Single mutations in a nanobody designed against a DUF1398 domain-containing protein

Target, a DUF1398 domain-containing protein from Paracidobacterium acidisoli: MNEATVHELIDKALAGKITFPEVLATLSRNEVESYHVDFLRNEFRYYRSNGESLVTSVPLVHDRVAPAFSAEKLDAINRKVQSGEWSFADFVRESTAAAGCAYYMVYLNGKKVRYFGRDGDEHVQYFPGSR

Starting nanobody (VHH): QVQLQESGGGLVQPGGSLRLSCAASGFSLSNAFMRWYRQAPGEEREFVAFIDPDGDIINYADSVKGRFTISRDNGKNTLYLQMNSLKPEDTAVYFCVAERWLEPPSWGQGTQVTVSS

Modelled complex:
């Protein structure tokens, strides 16, 4: 998985031209097993099953991550993204400023997303049909 | 083999109703995000309606809110779009789309809806 492929996926997601399931399908075909999105650093970090990793900076646009973490607000935000009402750019803005999400990790084999607040509060969302 | 087959399209007068069906095979609707899209000649595909795997979250394009209803029957593994108060601008080929995470989206072949006086 090279940096150009990663940036293409991120750019399409920010523009609303690719869905999260499509991003995951592409990453899975490239043997990515997990990745980390860090809003405090504006970094994406990818881990492949062979032990290779890639970290890249992306100039995401969002306000300061709120100090209070809200799993309830994260669930509401995710429902709007899943329905197509909100894009990844909307998720970036709302999950940080409204829900206090500092970073999250997507586990393709574990079929879940783990979200974290600035104080280590945690929320887990499982992929459809995985539980 | 994942397959989606739309049916129920046709010619209808303005103000009329149609019910589209999308029969799914090779996966369960309860494991997929399901959508209806439409495409008029010379235009890009347009989102119409969405239903999540649990059937709890439903969303519509503003142009169809209050007139269209998405639903499903898990026993028949079939997605539906009830279209009421049809307008000439609803004329399009309608596609159902299945999104299962970690897979590319699956598209049906489409069914034509024509709303004409």
């Amino acid at each position: 998985m090279n940096e150009a492929t990663v940036h293409e996926l991120i750019d399409k997601a920010l523009a609303g031209k690719i869905t999260f399931p499509e991003v995951l399908a592409t990453l899975s075909r490239n043997e990515v097993e997990s990745y980390h999105v860090d809003f405090l650093r504006n970094e994406f970090r990818y881990y492949r099953s062979n032990g290779e990793s890639l970290v890249t900076s992306v100039p995401l646009v969002h306000d300061r991550v709120a100090p209070a973490f809200s799993a309830e607000k994260l669930d509401a935000i995710n429902r709007k993204v899943q329905s197509g009402e909100w894009s990844f750019a909307d998720f970036v803005r709302e999950s940080t400023a409204a829900a206090g999400c500092a970073y999250y990790m997507v586990y393709l084999n574990g079929k879940k997303v783990r979200y974290f607040g600035r104080d280590g509060d945690e929320h887990v969302q499982y992929f459809p049909g995985s539980r | 083999q994942v397959q989606l087959q739309e049916s129920g399209g046709g010619l209808v007068q303005p103000g009329g109703s149609l019910r589209l069906s999308c029969a799914a095979s090779g996966f369960s609707l309860s494991n997929a995000f399901m959508r209806w899209y439409r495409q008029a000649p010379g235009e890009e595909r347009e989102f119409v309606a969405f239903i999540d795997p649990d059937g709890d979250i439903i969303n519509y394009a503003d142009s169809v809110k209050g007139r269209f209803t998405i639903s499903r029957d898990n026993g028949k593994n079939t997605l539906y779009l009830q279209m009421n108060s049809l307008k000439p601008e609803d004329t399009a080929v309608y596609f159902c789309v299945a999104e299962r995470w970690l897979e590319p989206p699956s598209w049906g072949q489409g069914t034509q809806v024509t709303v004409s006086s």

The site takes in the target's helical residues F20, P21, E22, L24, A25, S28, R29, R79, Q82 and S83, strand residue K111, and loop residues T19, G84, E85, L108, F127, P128 and G129. In the starting model, the nanobody's CDR3 meets the part around target P21, L24 and F127, while CDR1 and CDR2 lie against target R79, Q82, S83 and P128. Residues are numbered sequentially along each chain, with no antibody numbering scheme.

All structures and binding effects are computed, not measured, and may be mistaken. Each mutant is compared with its parent sequence, the best design up to that point.

1. The P105Y variant, modelled in complex with the target, is seemingly a much weaker binder. In the parent, P105 of CDR3 rests against target E22, whereas the mutant cannot be placed reliably on the target. Proline is compact and restricts the backbone, so a bulky tyrosine may crowd the contact or loosen the loop. The starting sequence remains the parent.

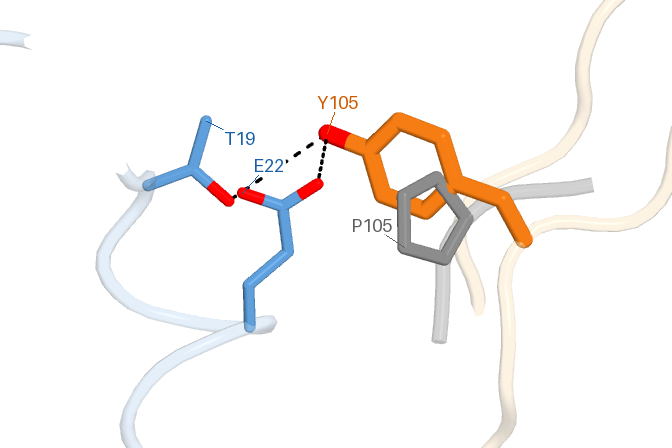
P105Y with target T19 and E22; in these close-ups the old side chain is gray, the new one orange and the target's residues blue. The close-ups each come from a single predicted structure, whose polar contacts are dashed; the description keeps to bonds found in a majority of the models.

2. Introduced into the parent sequence, F33W produces a predicted loss in binding. F33, in CDR1, lies against target Q82 and P128, and with tryptophan there the binding mode becomes uncertain. Since both side chains are aromatic, the likely difficulty is that the larger indole fits this space less well. F33 is retained.

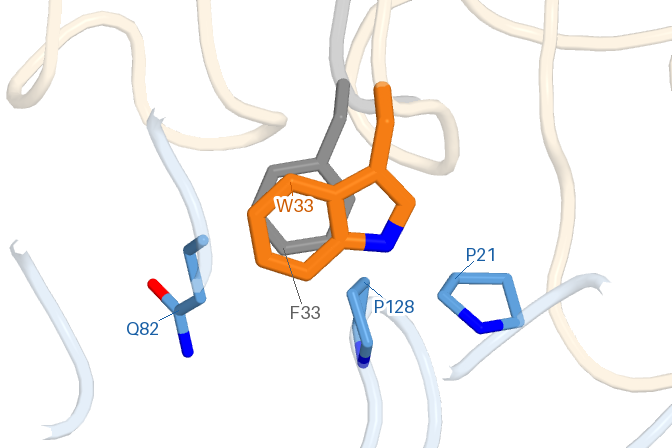
F33W with target P21, Q82 and P128.

3. E99S is, by prediction, probably a far worse binder. E99 in CDR3 forms a hydrogen bond to target T19 but also sits near the like charge of target E22. Serine removes that repulsion, yet the mutant yields no dependable model of the complex. It may be too short to reach T19, which would suggest that the bond is worth more than the charge clash costs. Glutamate stays.

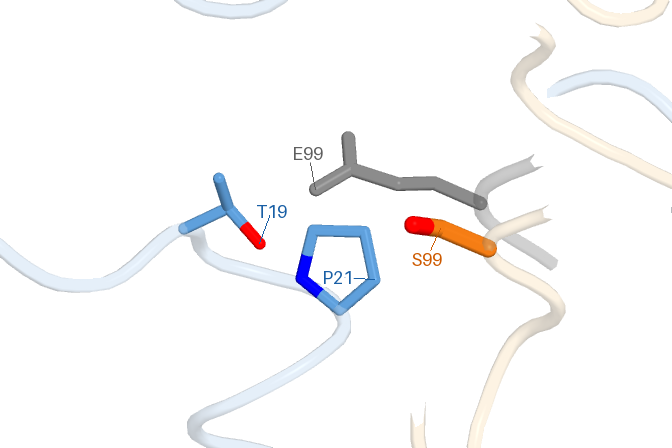
E99S with target T19 and P21.

4. Modelled with the target, the L102K variant appears to bind much more weakly. L102 of CDR3 nestles among target L24, L108, K111 and F127, a largely nonpolar patch, and no convincing arrangement emerges for the mutant. Lysine would bring a charge into these greasy surroundings, close to the positive K111, and either feature could account for the result. The mutation is dropped.

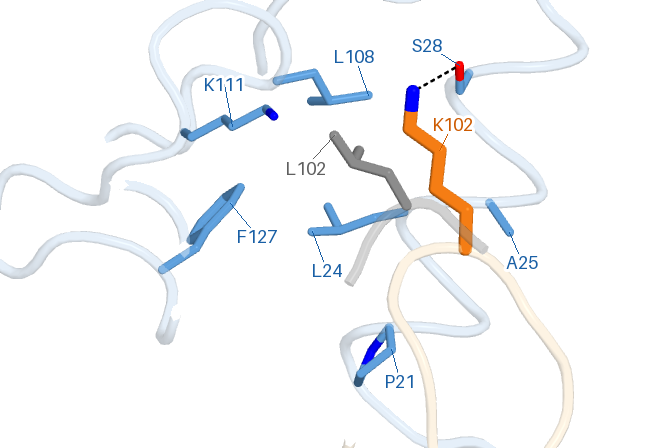
L102K with target P21, L24, A25, S28, L108, K111 and F127.

5. In the parent sequence, F50W causes a large loss in computed binding. The ring of F50, in CDR2, sits against target Q82 and S83, while the tryptophan mutant has no well-defined position on the target. As at nanobody position 33, the space may accommodate a phenyl ring but not a larger one. F50 is kept.

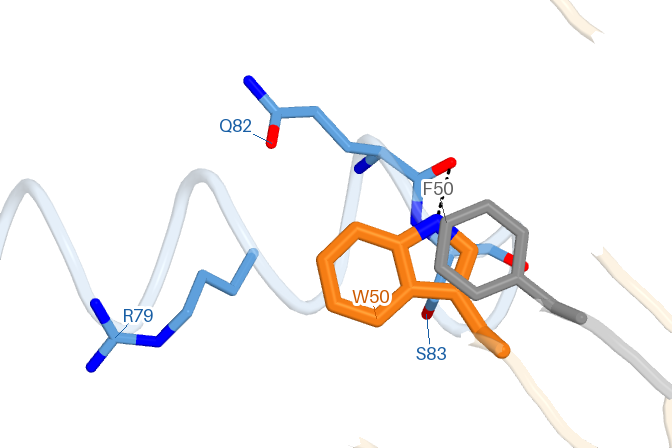
F50W with target R79, Q82 and S83.

6. I57L is predicted to be a worse binder. I57 in CDR2 leans on target R79, and the mutant's placement is too uncertain for new contacts to be read. Leucine matches isoleucine in size and nonpolar character but branches one carbon further from the backbone. Side-chain shape or backbone preference may therefore matter here, although the contacts do not settle the cause. The parent is unchanged.

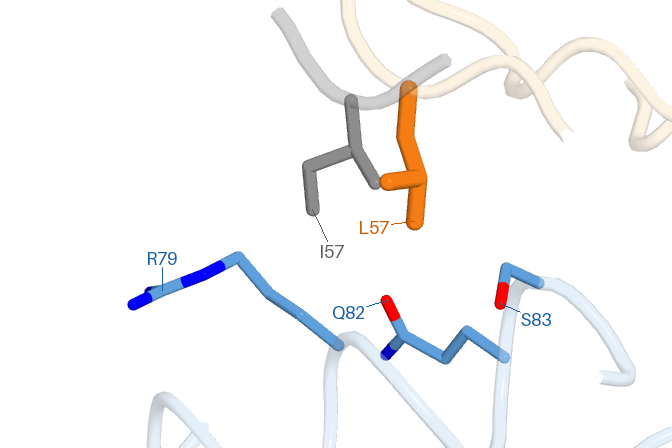
I57L with target R79, Q82 and S83.

7. The W101Y variant, modelled in the complex, is seemingly a stronger binder. W101 of CDR3 fills a hydrophobic patch formed by target F20, P21, L24, F127 and P128, and tyrosine touches all the same residues. Nearby, nanobody E99 comes into contact with target P21. The smaller ring may cover the patch equally well while letting the loop settle more closely. W101Y becomes the parent sequence.

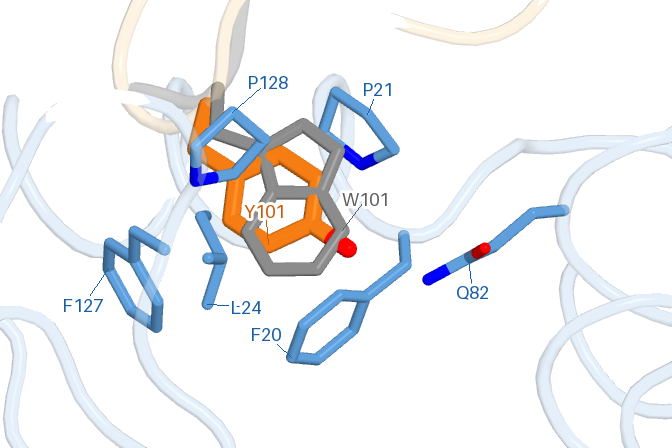
W101Y with target F20, P21, L24, Q82, F127 and P128.

8. Added to this parent, N31D produces no net change in predicted binding. N31 in CDR1 only grazes target P128 and G129, and aspartate does the same. The two side chains are similar in shape, and the new charge finds no partner at this edge of the interface, which plausibly explains the indifference. N31D is not carried forward.

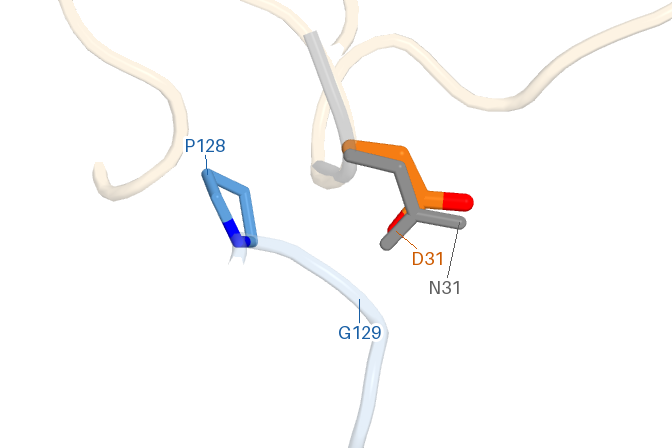
N31D with target P128 and G129.

9. R100F is computed to be a far worse binder. Position 100 in CDR3 has only a glancing contact with target P21, whether it holds arginine or phenylalanine, so the contacts do not explain the loss. Arginine may help to shape the loop or offset the nanobody's neighbouring acidic residues, but this is conjecture. R100 is retained.

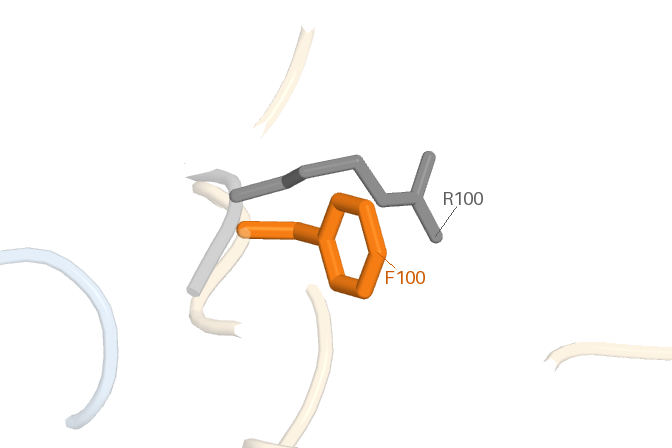
R100F, with no target residue close enough to be drawn.

10. In the modelled complex, the P104D variant appears to bind more strongly. P104 of CDR3 merely brushes target A25, whereas aspartate forms a salt bridge with target R29. Nanobody Y101 also gains a hydrogen bond to target Q82. The improvement probably comes from pairing an acid with a previously unengaged arginine, perhaps helped by a small adjustment of the loop that positions the tyrosine hydroxyl. The parent now carries W101Y/P104D.

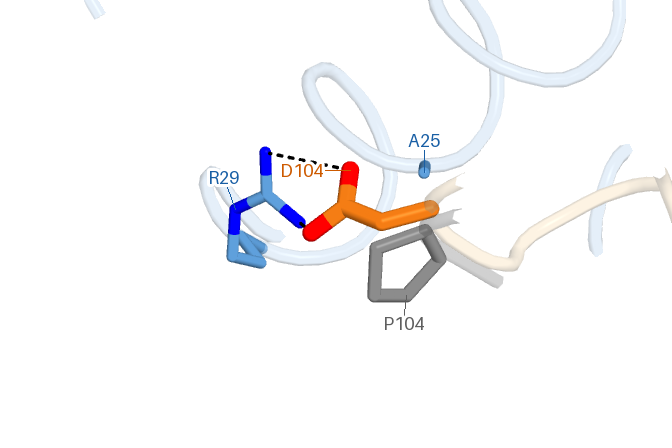
P104D with target A25 and R29.

11. Introduced into that parent, Y101V produces a loss in predicted binding. Valine in this CDR3 position still reaches target L24 and F127, but it gives up tyrosine's contacts with F20, P21 and P128 and the hydrogen bond to Q82. Nonpolar character alone thus seems insufficient: a broad ring spans the patch, whereas a short branched side chain covers only part of it. Y101 stays.

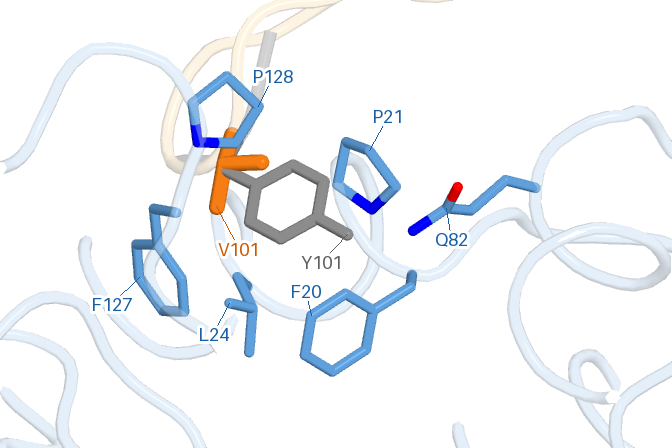
Y101V with target F20, P21, L24, Q82, F127 and P128.

12. N59R is, on the computed evidence, probably a better binder. N59 in CDR2 scarcely reaches target S83. The longer arginine lies along target S83 and E85 and donates a hydrogen bond to the S83 backbone. Its positive charge may also suit the acidic E85, although no salt bridge is seen. Added reach with a polar tip is the likely benefit, and the parent becomes N59R/W101Y/P104D.

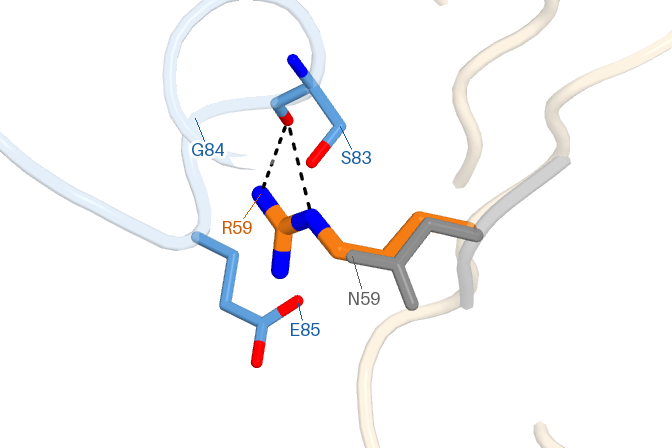
N59R with target S83, G84 and E85.

13. The R59L variant, modelled with the target, is seemingly a weaker binder. Leucine preserves this CDR2 position's packing against target S83 and E85 but cannot form the backbone hydrogen bond. The comparison suggests that arginine contributes through its polar, charged end as well as through the surface it covers. R59 is kept.

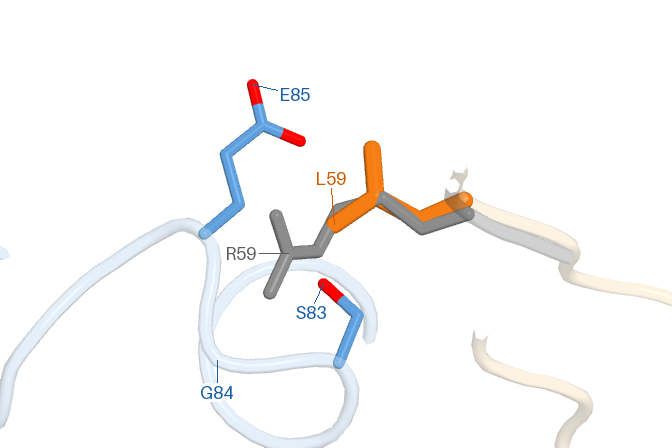
R59L with target S83, G84 and E85.

14. Placed in the parent sequence, F50V brings a large predicted loss in binding. Valine still touches target S83 but loses phenylalanine's contact with Q82. Its CDR2 neighbours make new contacts, I57 with target S83 and R59 with target G84, including a hydrogen bond to the G84 backbone, but these evidently do not compensate. Taken with F50W, this points to a space sized for phenylalanine, which valine underfills and tryptophan overfills. The parent is unchanged.

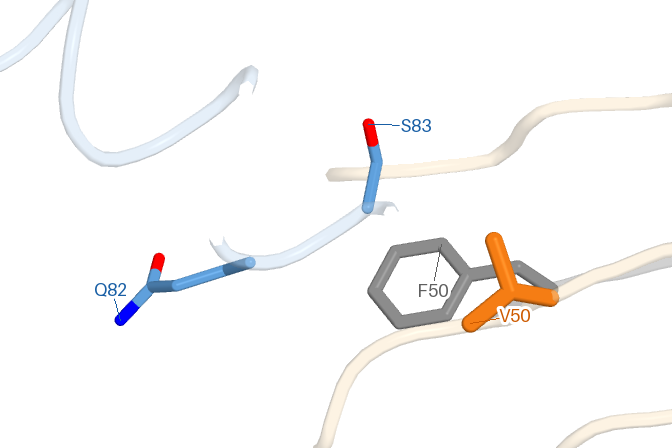
F50V with target Q82 and S83.

15. Y101R is predicted to be a far worse binder. Tyrosine at this CDR3 position covers target F20, P21, L24, F127 and P128 and bonds to Q82, while the arginine mutant finds no trustworthy binding mode. A flexible, charged side chain is presumably a poor match for a nonpolar surface that accepts either aromatic ring tested. Y101 is retained.

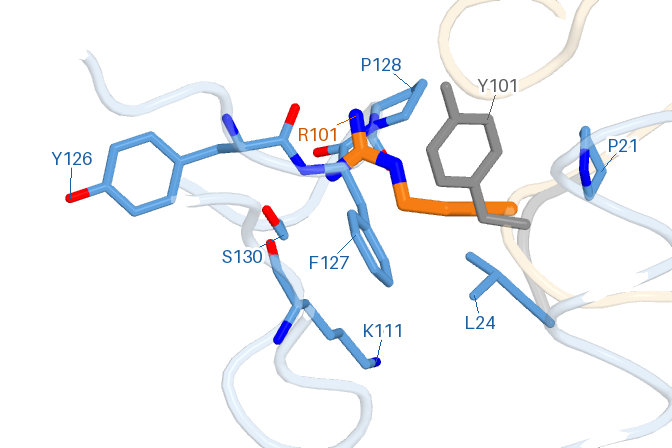
Y101R, laid onto the earlier design's pose, with target P21, L24, K111, Y126, F127, P128 and S130.

The best design overall is N59R/W101Y/P104D. It is predicted to bind far better than the starting nanobody, and its interface is modelled with confidence.

Final sequence: QVQLQESGGGLVQPGGSLRLSCAASGFSLSNAFMRWYRQAPGEEREFVAFIDPDGDIIRYADSVKGRFTISRDNGKNTLYLQMNSLKPEDTAVYFCVAERYLEDPSWGQGTQVTVSS

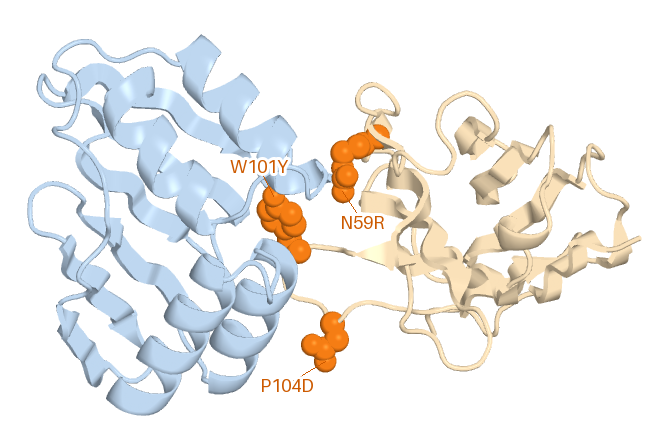
The whole final complex, with the target pale blue, the nanobody pale orange and the side chains that differ from the start shown as orange spheres.

Against this target, the predictions favor a closely fitted nonpolar core. Nanobody position 101 needs an aromatic ring over target F20, P21, L24, F127 and P128, preferably tyrosine, which can also bond to Q82. Position 102 suits leucine against the patch around target L24, L108 and F127. Phenylalanines at 33 and 50 flank target Q82, whose backbone is held by nanobody R35, while I57 and P105 are preferred to the replacements tested against target R79 and E22.

Around that core, the predictions favor polar side chains that reach a specific partner: aspartate at 104 for target R29, arginine at 59 for the target S83 backbone, and glutamate at 99 for target T19, despite the nearby E22. They argue against positive charge at 101 or 102, valine in place of the rings at 50 or 101, and larger rings at 33, 50 or 105. Sparse contact is also no guarantee that a position is free to vary, since the models tolerate aspartate at 31 but strongly disfavor phenylalanine in place of R100.